# Side-chain swaps in an antibody Fv against a DUF3606 protein

The target was a DUF3606 domain-containing protein from Flavobacteriaceae.

Target sequence (possibly a single domain): MEDYTTLDKEYIKAFNQGYILAQETGLKADTLDKMKSDKLQKLNINSTRLNVVKLGMKQYETDQAQEKTKQKEKSHEQKHDDRSKGRSR

Starting Fv, numbered sequentially along each chain: VH: EVQLVESGGGLVQPGGSLRLSCAASGFDVEPFIIHWVRQAPGKGLEWVASILAAEGRTYYADSVKGRFTISADTSKNTAYLQMNSLRAEDTAVYYCARQGFHRGRIYEGSIGYWGQGTLVTVSS VL: DIQMTQSPSSLSASVGDRVTITCRASQSISDDLAWYQQKPGKAPKLLIYSASSLQSGVPSRFSGSRSGTDFTLTISSLQPEDFATYYCQQYDKAPLTFGQGTKVEIK

Predicted structure:
């Protein structure tokens, strides 16, 4: 009987590593393609899982873009709500 | 916002085939495990199949192995369930669902987000 | 395959009651257990993952615990919106398996 969860756990580890790396350093996933193996070792990136690390980095880039959009929309709505609440004075 | 919308359910005769679609928005399907889970009328939940498209991995319940095929088209951000050799016991609402993910972590194989389901009825 | 045995199959309770639902795994699954809530005609909703971690947006009256292969969902003070069917599910190994469900009904 195969242990299906062991392979998924290694995937999750590499994906999460990439997400955290992008969050902490601001590095982009495409930048990792240009790094030599000694730099990858310095960042504790397993070169055989590099594609999964990049997926995690790309997910952070997507989340940052979506979060920036949501914050802009909330600021606009909050200004509208503040004006409405102030009218009762 | 994460959304999963199932489609393709309907009435089909035993031995027939049907293809379900799970259109995803608000996230890319490729890095996440996508599940199909079914619920026969008045019954509990039953896991059917899973796919991790990024790794080309698929998993099937014994009750559907050889008859159902899960797949994904990442360019359309959609997962599929091809159902062949359908039986009356396959009658159920079929949900697609996504693995849980919380800000920077895939936390486990739990099922964090569910579609609304599509009904498959297999009867003569 | 890992069997999940859920008890009770149903219970009746009043608003404000403390409700406890249990789930037993047929073998060790570590903390790889989730609890779901399902209302009629609706998709299941994740409440608890990793045995005891509360999903975002779920009220704090819900809690989960583990003792060995025994898992417990507790609702500390039942609210009208909590009348539903609850399922446990293990995700340690494929095939992923659910308990048979516990229907919580108004007394």
């Amino acid at each position: 009987m195969e242990d299906y969860t062991t392979l998924d756990k290694e995937y999750i580890k590499a994906f999460n590593q990439g997400y955290i790396l992008a969050q902490e350093t601001g590095l982009k996933a495409d930048t990792l393609d240009k790094m030599k193996s000694d730099k990858l070792q310095k960042l504790n990136i397993n070169s055989t899982r590099l594609n999964v690390v990049k997926l995690g980095m790309k997910q952070y880039e997507t989340d940052q873009a979506q979060e920036k959009t949501k914050q802009k929309e909330k600021s606009h709505e909050q200004k509208h709500d503040d004006r409405s609440k102030g009218r009762s004075r | 916002e994460v959304q999963l919308v199932e489609s393709g359910g309907g009435l089909v005769q035993p031995g027939g085939s049907l293809r379900l679609s799970c259109a995803a928005s608000g996230f890319d399907v490729e890095p996440f495990i996508i599940h199909w889970v079914r619920q026969a009328p008045g019954k509990g939940l039953e896991w059917v199949a899973s796919i991790l498209a990024a790794e080309g991995r698929t998993y099937y319940a014994d009750s559907v192995k050889g008859r159902f095929t899960i797949s994904a088209d990442t360019s359309k951000n959609t997962a599929y369930l091809q159902m062949n050799s359908l039986r009356a016991e396959d009658t159920a609402v079929y949900y697609c669902a996504r693995q849980g993910f919380h800000r920077g972590r895939i936390y486990e194989g739990s099922i964090g987000y569910w579609g609304q389901g599509t009904l498959v009825t297999v009867s003569s | 395959d890992i069997q999940m045995t859920q008890s009770p199959s149903s219970l009746s309770a009043s608003v404000g009651d403390r409700v406890t639902i249990t789930c037993r795994a047929s073998q060790s699954i570590s903390d790889d257990l989730a609890w779901y809530q399902q209302k009629p005609g609706k998709a299941p909703k994740l409440l608890i993952y990793s045995a005891s971690s509360l999903q975002s947006g779920v009220p704090s009256r819900f809690s989960g615990s583990r003792s060995g292969t025994d898992f417990t969902l507790t609702i500390s003070s039942l609210q009208p919106e909590d009348f539903a069917t609850y399922y446990c599910q293990q995700y340690d190994k494929a095939p992923l398996t659910f308990g048979q469900g516990t229907k919580v009904e108004i007394k």

All structures and changes in binding described here were computed, not measured.

## Trial 1

For heavy-chain E30→I + G104→L, predicted affinity stayed about level. In CDR-H1, E30 had grazed target Y11 and L55, whereas isoleucine made no lasting contact. In CDR-H3, G104 had brushed target N16 and Y19, and leucine only brushed Q23. Neither hydrophobic side chain seemed to find a surface to settle against. The starting design remained the parent, meaning the best design so far.

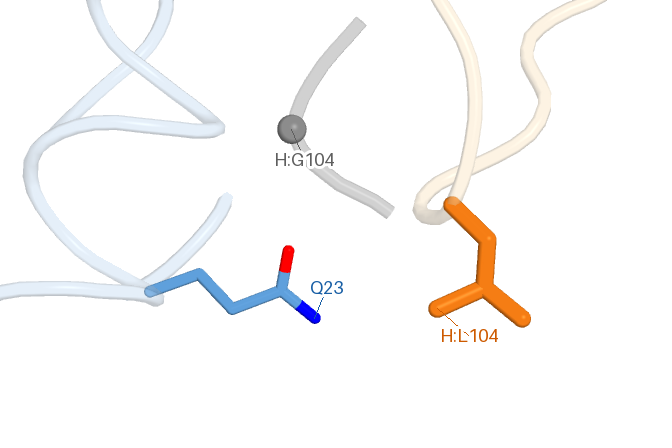
Heavy-chain G104→L is shown near target Q23, with the old binder overlaid on the new pose, the old residue gray, the new one orange and the target blue. Throughout, dashed lines are the polar contacts of just the one model drawn; the text goes by what most predictions agree on, which may be fewer bonds.

## Trial 2

Heavy-chain G26→N + I33→E, both around CDR-H1, had a roughly neutral influence on predicted binding. Position 26 went from grazing target Q66 to forming a backbone hydrogen bond with it. Position 33 traded a faint contact with target D8 for packing on T6 and L7. The pose shifted, so these contacts may have been a rearrangement with no net benefit. The parent stayed.

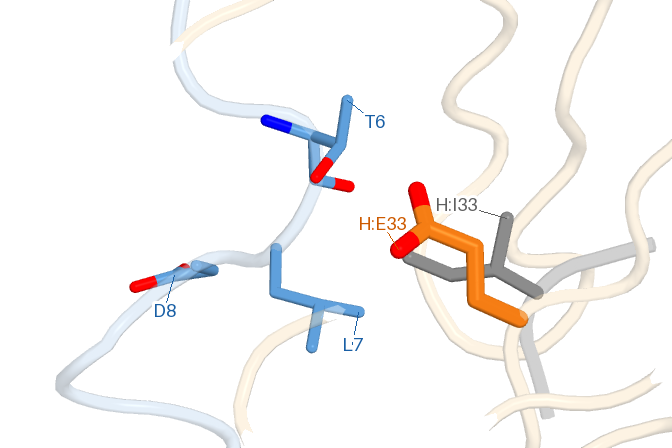
Heavy-chain I33→E is shown with target T6, L7 and D8.

## Trial 3

Heavy-chain E108→G + G109→H + light-chain D92→E probably left the Fv binding more tightly, by prediction. Neither CDR-H3 position had held a steady contact. Now G108 brushed target I12 and H109 hydrogen-bonded to target D8. In CDR-L3, E92 only grazed target T5 and K9, as aspartate had.

Histidine can donate a hydrogen bond to a carboxylate, making H109 a plausible contributor, though no swap was tested alone. All three were carried forward.

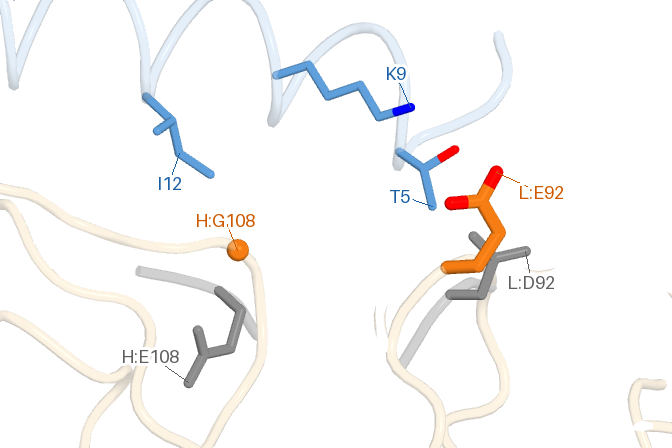
Heavy-chain E108→G and light-chain D92→E are shown with target T5, K9 and I12.

## Trial 4

With heavy-chain H102→K + H109→G, modelled binding deteriorated sharply versus the parent. Position 102 had no steady target contact as either residue. Returning position 109 to glycine removed its hydrogen bond to target D8, and the pose moved. This fitted a useful role for H109, although the lysine could also have disturbed CDR-H3.

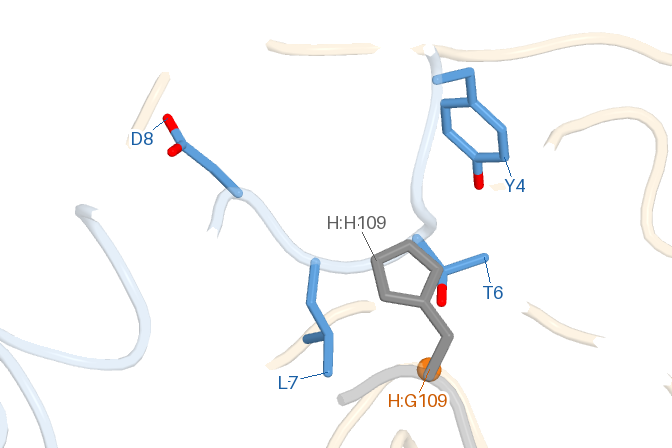
Heavy-chain H109→G is shown with target Y4, T6, L7 and D8.

## Trial 5

For heavy-chain E55→G + Y59→K, predicted affinity fell steeply. In CDR-H2, glycine gave up the packing that E55 had made on target Y11. K59 still packed on target Y4 and replaced the tyrosine's hydrogen bond to D8 with a salt bridge. Heavy-chain P31 also lost contact with target L55. The new charge pair was not enough, perhaps because Y11 lost cover or glycine loosened the loop.

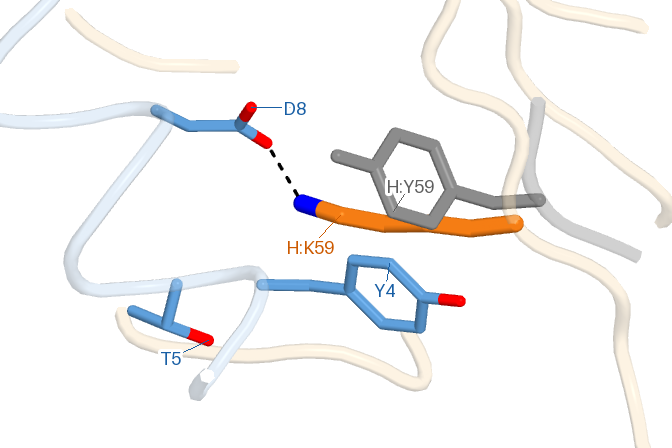
Heavy-chain Y59→K is shown with target Y4, T5 and D8.

## Trial 6

Heavy-chain P31→I + Y59→F strongly disfavored binding in the prediction. In the parent, P31 of CDR-H1 had packed on target F15 and L55 and made a backbone hydrogen bond to Y11. Y59 had packed on target Y4 and bonded to D8. The variant could not be placed reliably, so its contacts were unknown. Phenylalanine lacks the bonding hydroxyl, and isoleucine lacks proline's backbone restraint; either might have mattered.

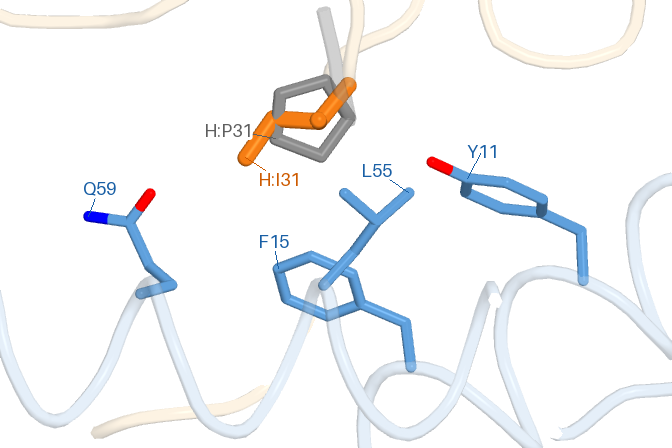
The site of heavy-chain P31→I is shown with target Y11, F15, L55 and Q59.

## Trial 7

Heavy-chain F32→Y + G104→L was expected to leave the Fv binding far less tightly. F32 of CDR-H1 had rested on target F15 and Q59, while G104 had skimmed N16 and Y19. Again, no trustworthy pose emerged. Since L104 had been tolerated in trial 1, suspicion fell on the added hydroxyl at position 32, though the parent and accompanying swap both differed.

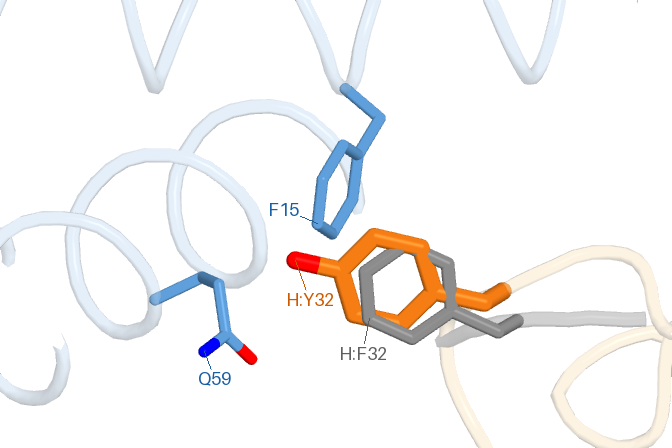
The site of heavy-chain F32→Y is shown with target F15 and Q59.

## Trial 8

With heavy-chain Y59→P + Q99→N, predicted binding improved over the parent. P59 kept the packing on target Y4 but gave up the hydrogen bond to D8. In CDR-H3, N99 lost glutamine's slight contact with target I12. Elsewhere in the heavy chain, framework W47 gained packing on target Y4, and H109 on T5 and D8, while P31 left L55 and F32 left F15.

The compact proline may have let the target's N-terminal helix nestle closer. The tyrosine's hydrogen bond appeared dispensable, so its loss was unlikely to explain trial 6 alone. Both swaps were kept.

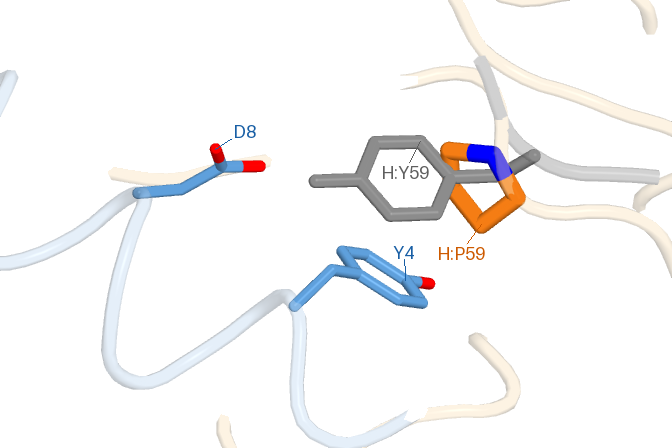
Heavy-chain Y59→P is shown with target Y4 and D8.

## Trial 9

For heavy-chain G104→A + I106→L, computed affinity went down. A104 packed on target Y19, which glycine had only grazed. L106 preserved the isoleucine's packing on target I12 and F15 and its backbone hydrogen bond to N16. These contacts did not explain the decline; isoleucine's branching may simply have suited CDR-H3 better.

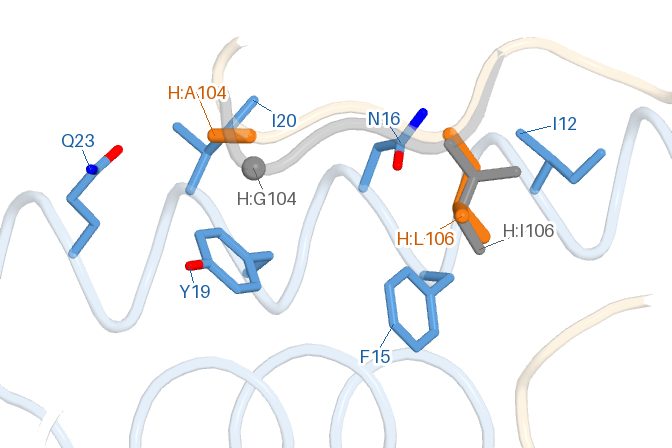
Heavy-chain I106→L and G104→A are shown with target I12, F15, N16, Y19, I20 and Q23.

## Trial 10

Heavy-chain L52→W + R57→K + I106→L weighed heavily against predicted binding. In CDR-H2, W52 added target L7 to the leucine's contact with Y11. K57 kept a salt bridge to target D8 but lost arginine's packing on L7 and hydrogen bond to its backbone. L106 retained the isoleucine's contacts.

The pose shifted, bringing like charges together: heavy-chain K57 near target R49, and heavy-chain E55 near target D8. Heavy-chain W47 and H109 also lost target Y4. Keeping the positive charge apparently did not preserve the fit.

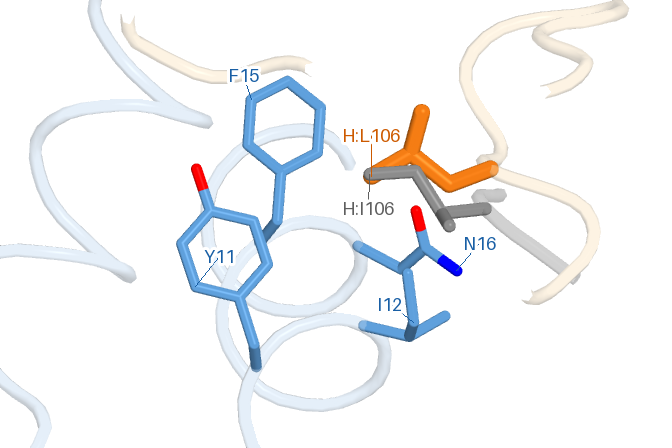
Heavy-chain I106→L is shown with target Y11, I12, F15 and N16.

## Trial 11

Heavy-chain P31→I + L52→A probably left the Fv binding much more weakly, according to the prediction. P31 had bonded to target Y11 through its backbone and packed on F15, and L52 had packed on Y11. No dependable pose was found, as with the earlier variant carrying I31. Altering both partners of Y11 may have undermined that patch.

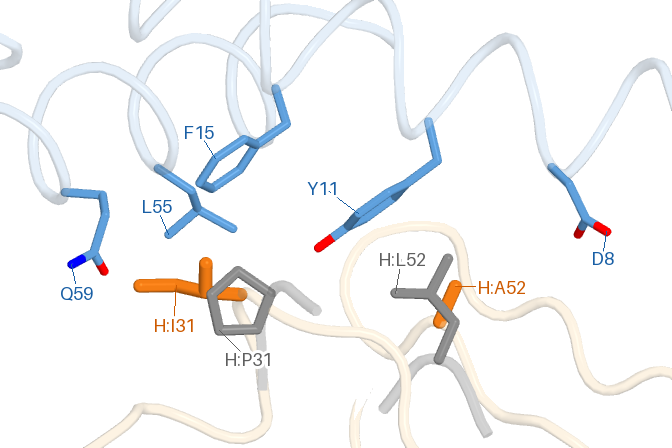
The sites of heavy-chain P31→I and L52→A are shown with target D8, Y11, F15, L55 and Q59.

## Trial 12

With heavy-chain G100→L + light-chain A94→Y, modelled binding strengthened relative to the parent. Position 100 in CDR-H3 made no steady target contact before or after. In CDR-L3, A94 had packed only on target Y4. Tyrosine packed on M1, Y4 and T5, hydrogen-bonded to D8 and made a backbone hydrogen bond with T5. Light-chain K93 also reached target T5, while heavy-chain W47 lost Y4 and H109 lost Y4 and T5.

A broad ring with a polar tip seemed well matched to this mixed surface, although L100 might have helped by shaping its loop. Both swaps entered the parent.

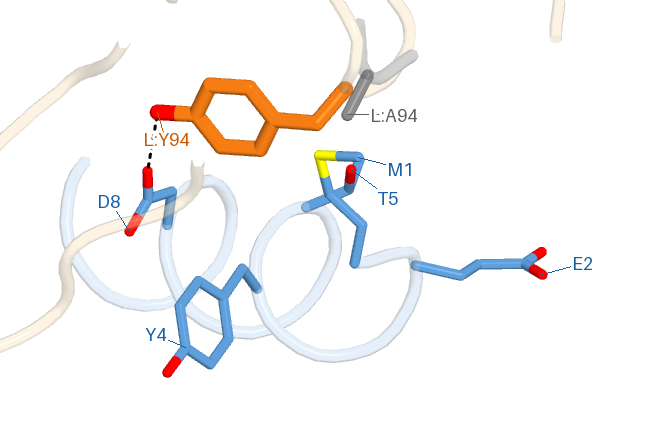
Light-chain A94→Y is shown with target M1, E2, Y4, T5 and D8.

## Trial 13

For heavy-chain L52→W + R57→F, predicted affinity dropped sharply. W52 reached target I12 as well as Y11. F57 packed on target Y4 and D8, but lost arginine's salt bridge to D8 and its contacts with L7. Light-chain Y94 lost its hydrogen bond to D8, and heavy-chain A54 left target Y11. Surrounding a carboxylate with rings while removing its polar partners was probably costly.

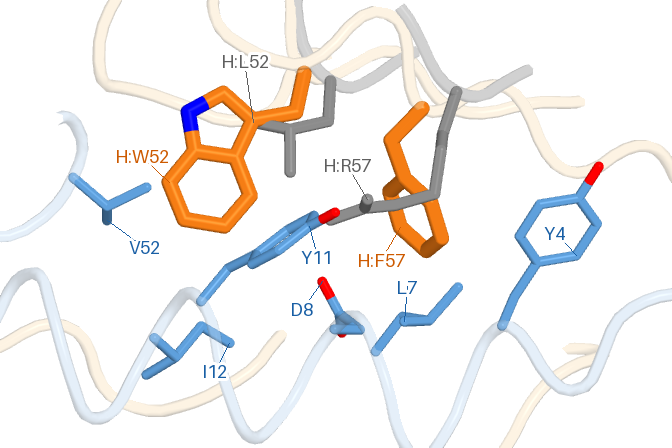
Heavy-chain R57→F and L52→W are shown with target Y4, L7, D8, Y11, I12 and V52.

## Trial 14

Heavy-chain F32→Y + I106→K had a strongly unfavorable influence on computed binding. Y32 still packed on target Q59, but K106 lost the isoleucine's hold on I12, F15 and N16. The pose changed, with heavy-chain F101 moving from target Y19 and Q59 to Y11 and I12. A charged side chain likely suited this hydrophobic patch poorly, although Y32 had also appeared in the large decline of trial 7.

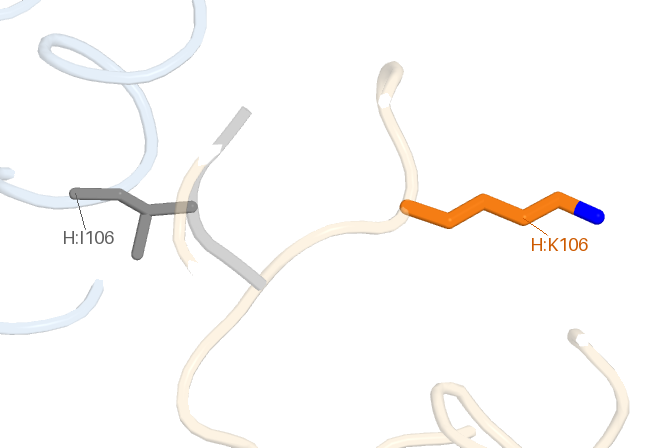
Heavy-chain I106→K is shown with the old binder overlaid on the new pose and no target residue near enough to draw.

## Trial 15

Heavy-chain L52→Y + R105→L was predicted to leave the Fv binding less tightly. Y52 kept the contact with target Y11, and also packed on and hydrogen-bonded to D8, while light-chain Y94 lost its own bond to D8. In CDR-H3, L105 added target I20 to the arginine's contact with N16. The new tyrosine may merely have displaced an existing partner of D8, and the extra packing brought no net gain.

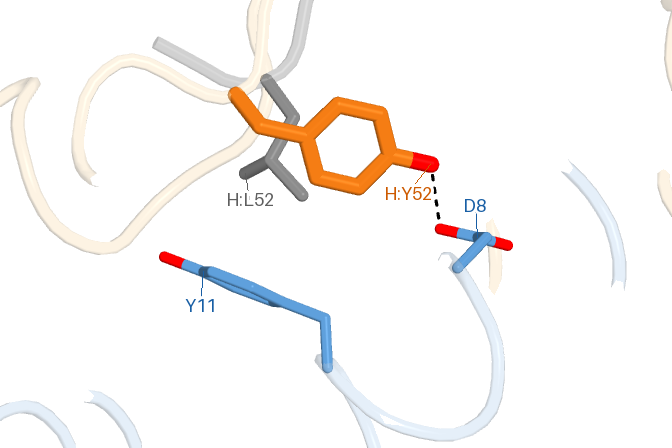
Heavy-chain L52→Y is shown with target D8 and Y11.

## The final design

The best design came from trial 12. It carried heavy-chain Y59→P + Q99→N + G100→L + E108→G + G109→H and light-chain D92→E + A94→Y. Its predicted binding was far better than the start's, and its interface was modelled with confidence.

Final sequences: VH: EVQLVESGGGLVQPGGSLRLSCAASGFDVEPFIIHWVRQAPGKGLEWVASILAAEGRTPYADSVKGRFTISADTSKNTAYLQMNSLRAEDTAVYYCARNLFHRGRIYGHSIGYWGQGTLVTVSS VL: DIQMTQSPSSLSASVGDRVTITCRASQSISDDLAWYQQKPGKAPKLLIYSASSLQSGVPSRFSGSRSGTDFTLTISSLQPEDFATYYCQQYEKYPLTFGQGTKVEIK

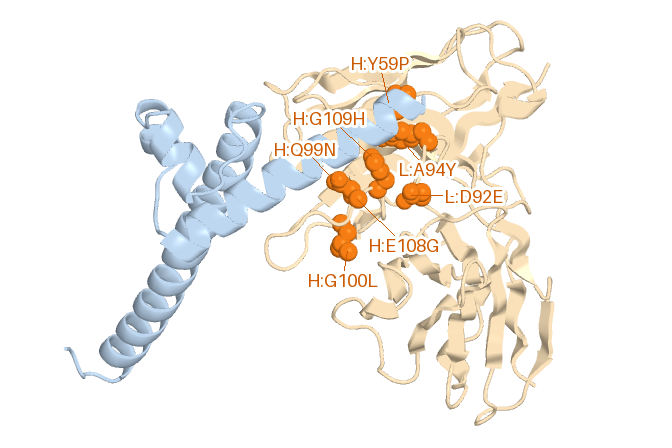
The final complex is shown with the target pale blue, the Fv pale orange and the side chains that differ from the start as orange spheres.

## What this target wants from a binder

The predictions favored polar partners for target D8: a salt bridge from heavy-chain R57 and hydrogen bonds from heavy-chain H109 and light-chain Y94. That tyrosine also covered target M1, Y4 and T5, alongside the compact heavy-chain P59. Acidic residues met the target's positive charges, heavy-chain E55 pairing with R49 and light-chain E92 with K9.

Further along the target helix, the predictions favored keeping the original, largely hydrophobic heavy-chain contacts: P31, L52 and A54 at target Y11, I106 at I12, F15 and N16, F101 at F15, Y19 and Q59, and F32 at Q59.

They argued against replacing heavy-chain P31, R57 or I106, even conservatively for the last two, and against glycine at 55 or 109, tyrosine at 32, or alanine or a large ring at 52. Since every swap came with others, these cautions remained inferences. Added contacts often brought no predicted gain when established ones were lost.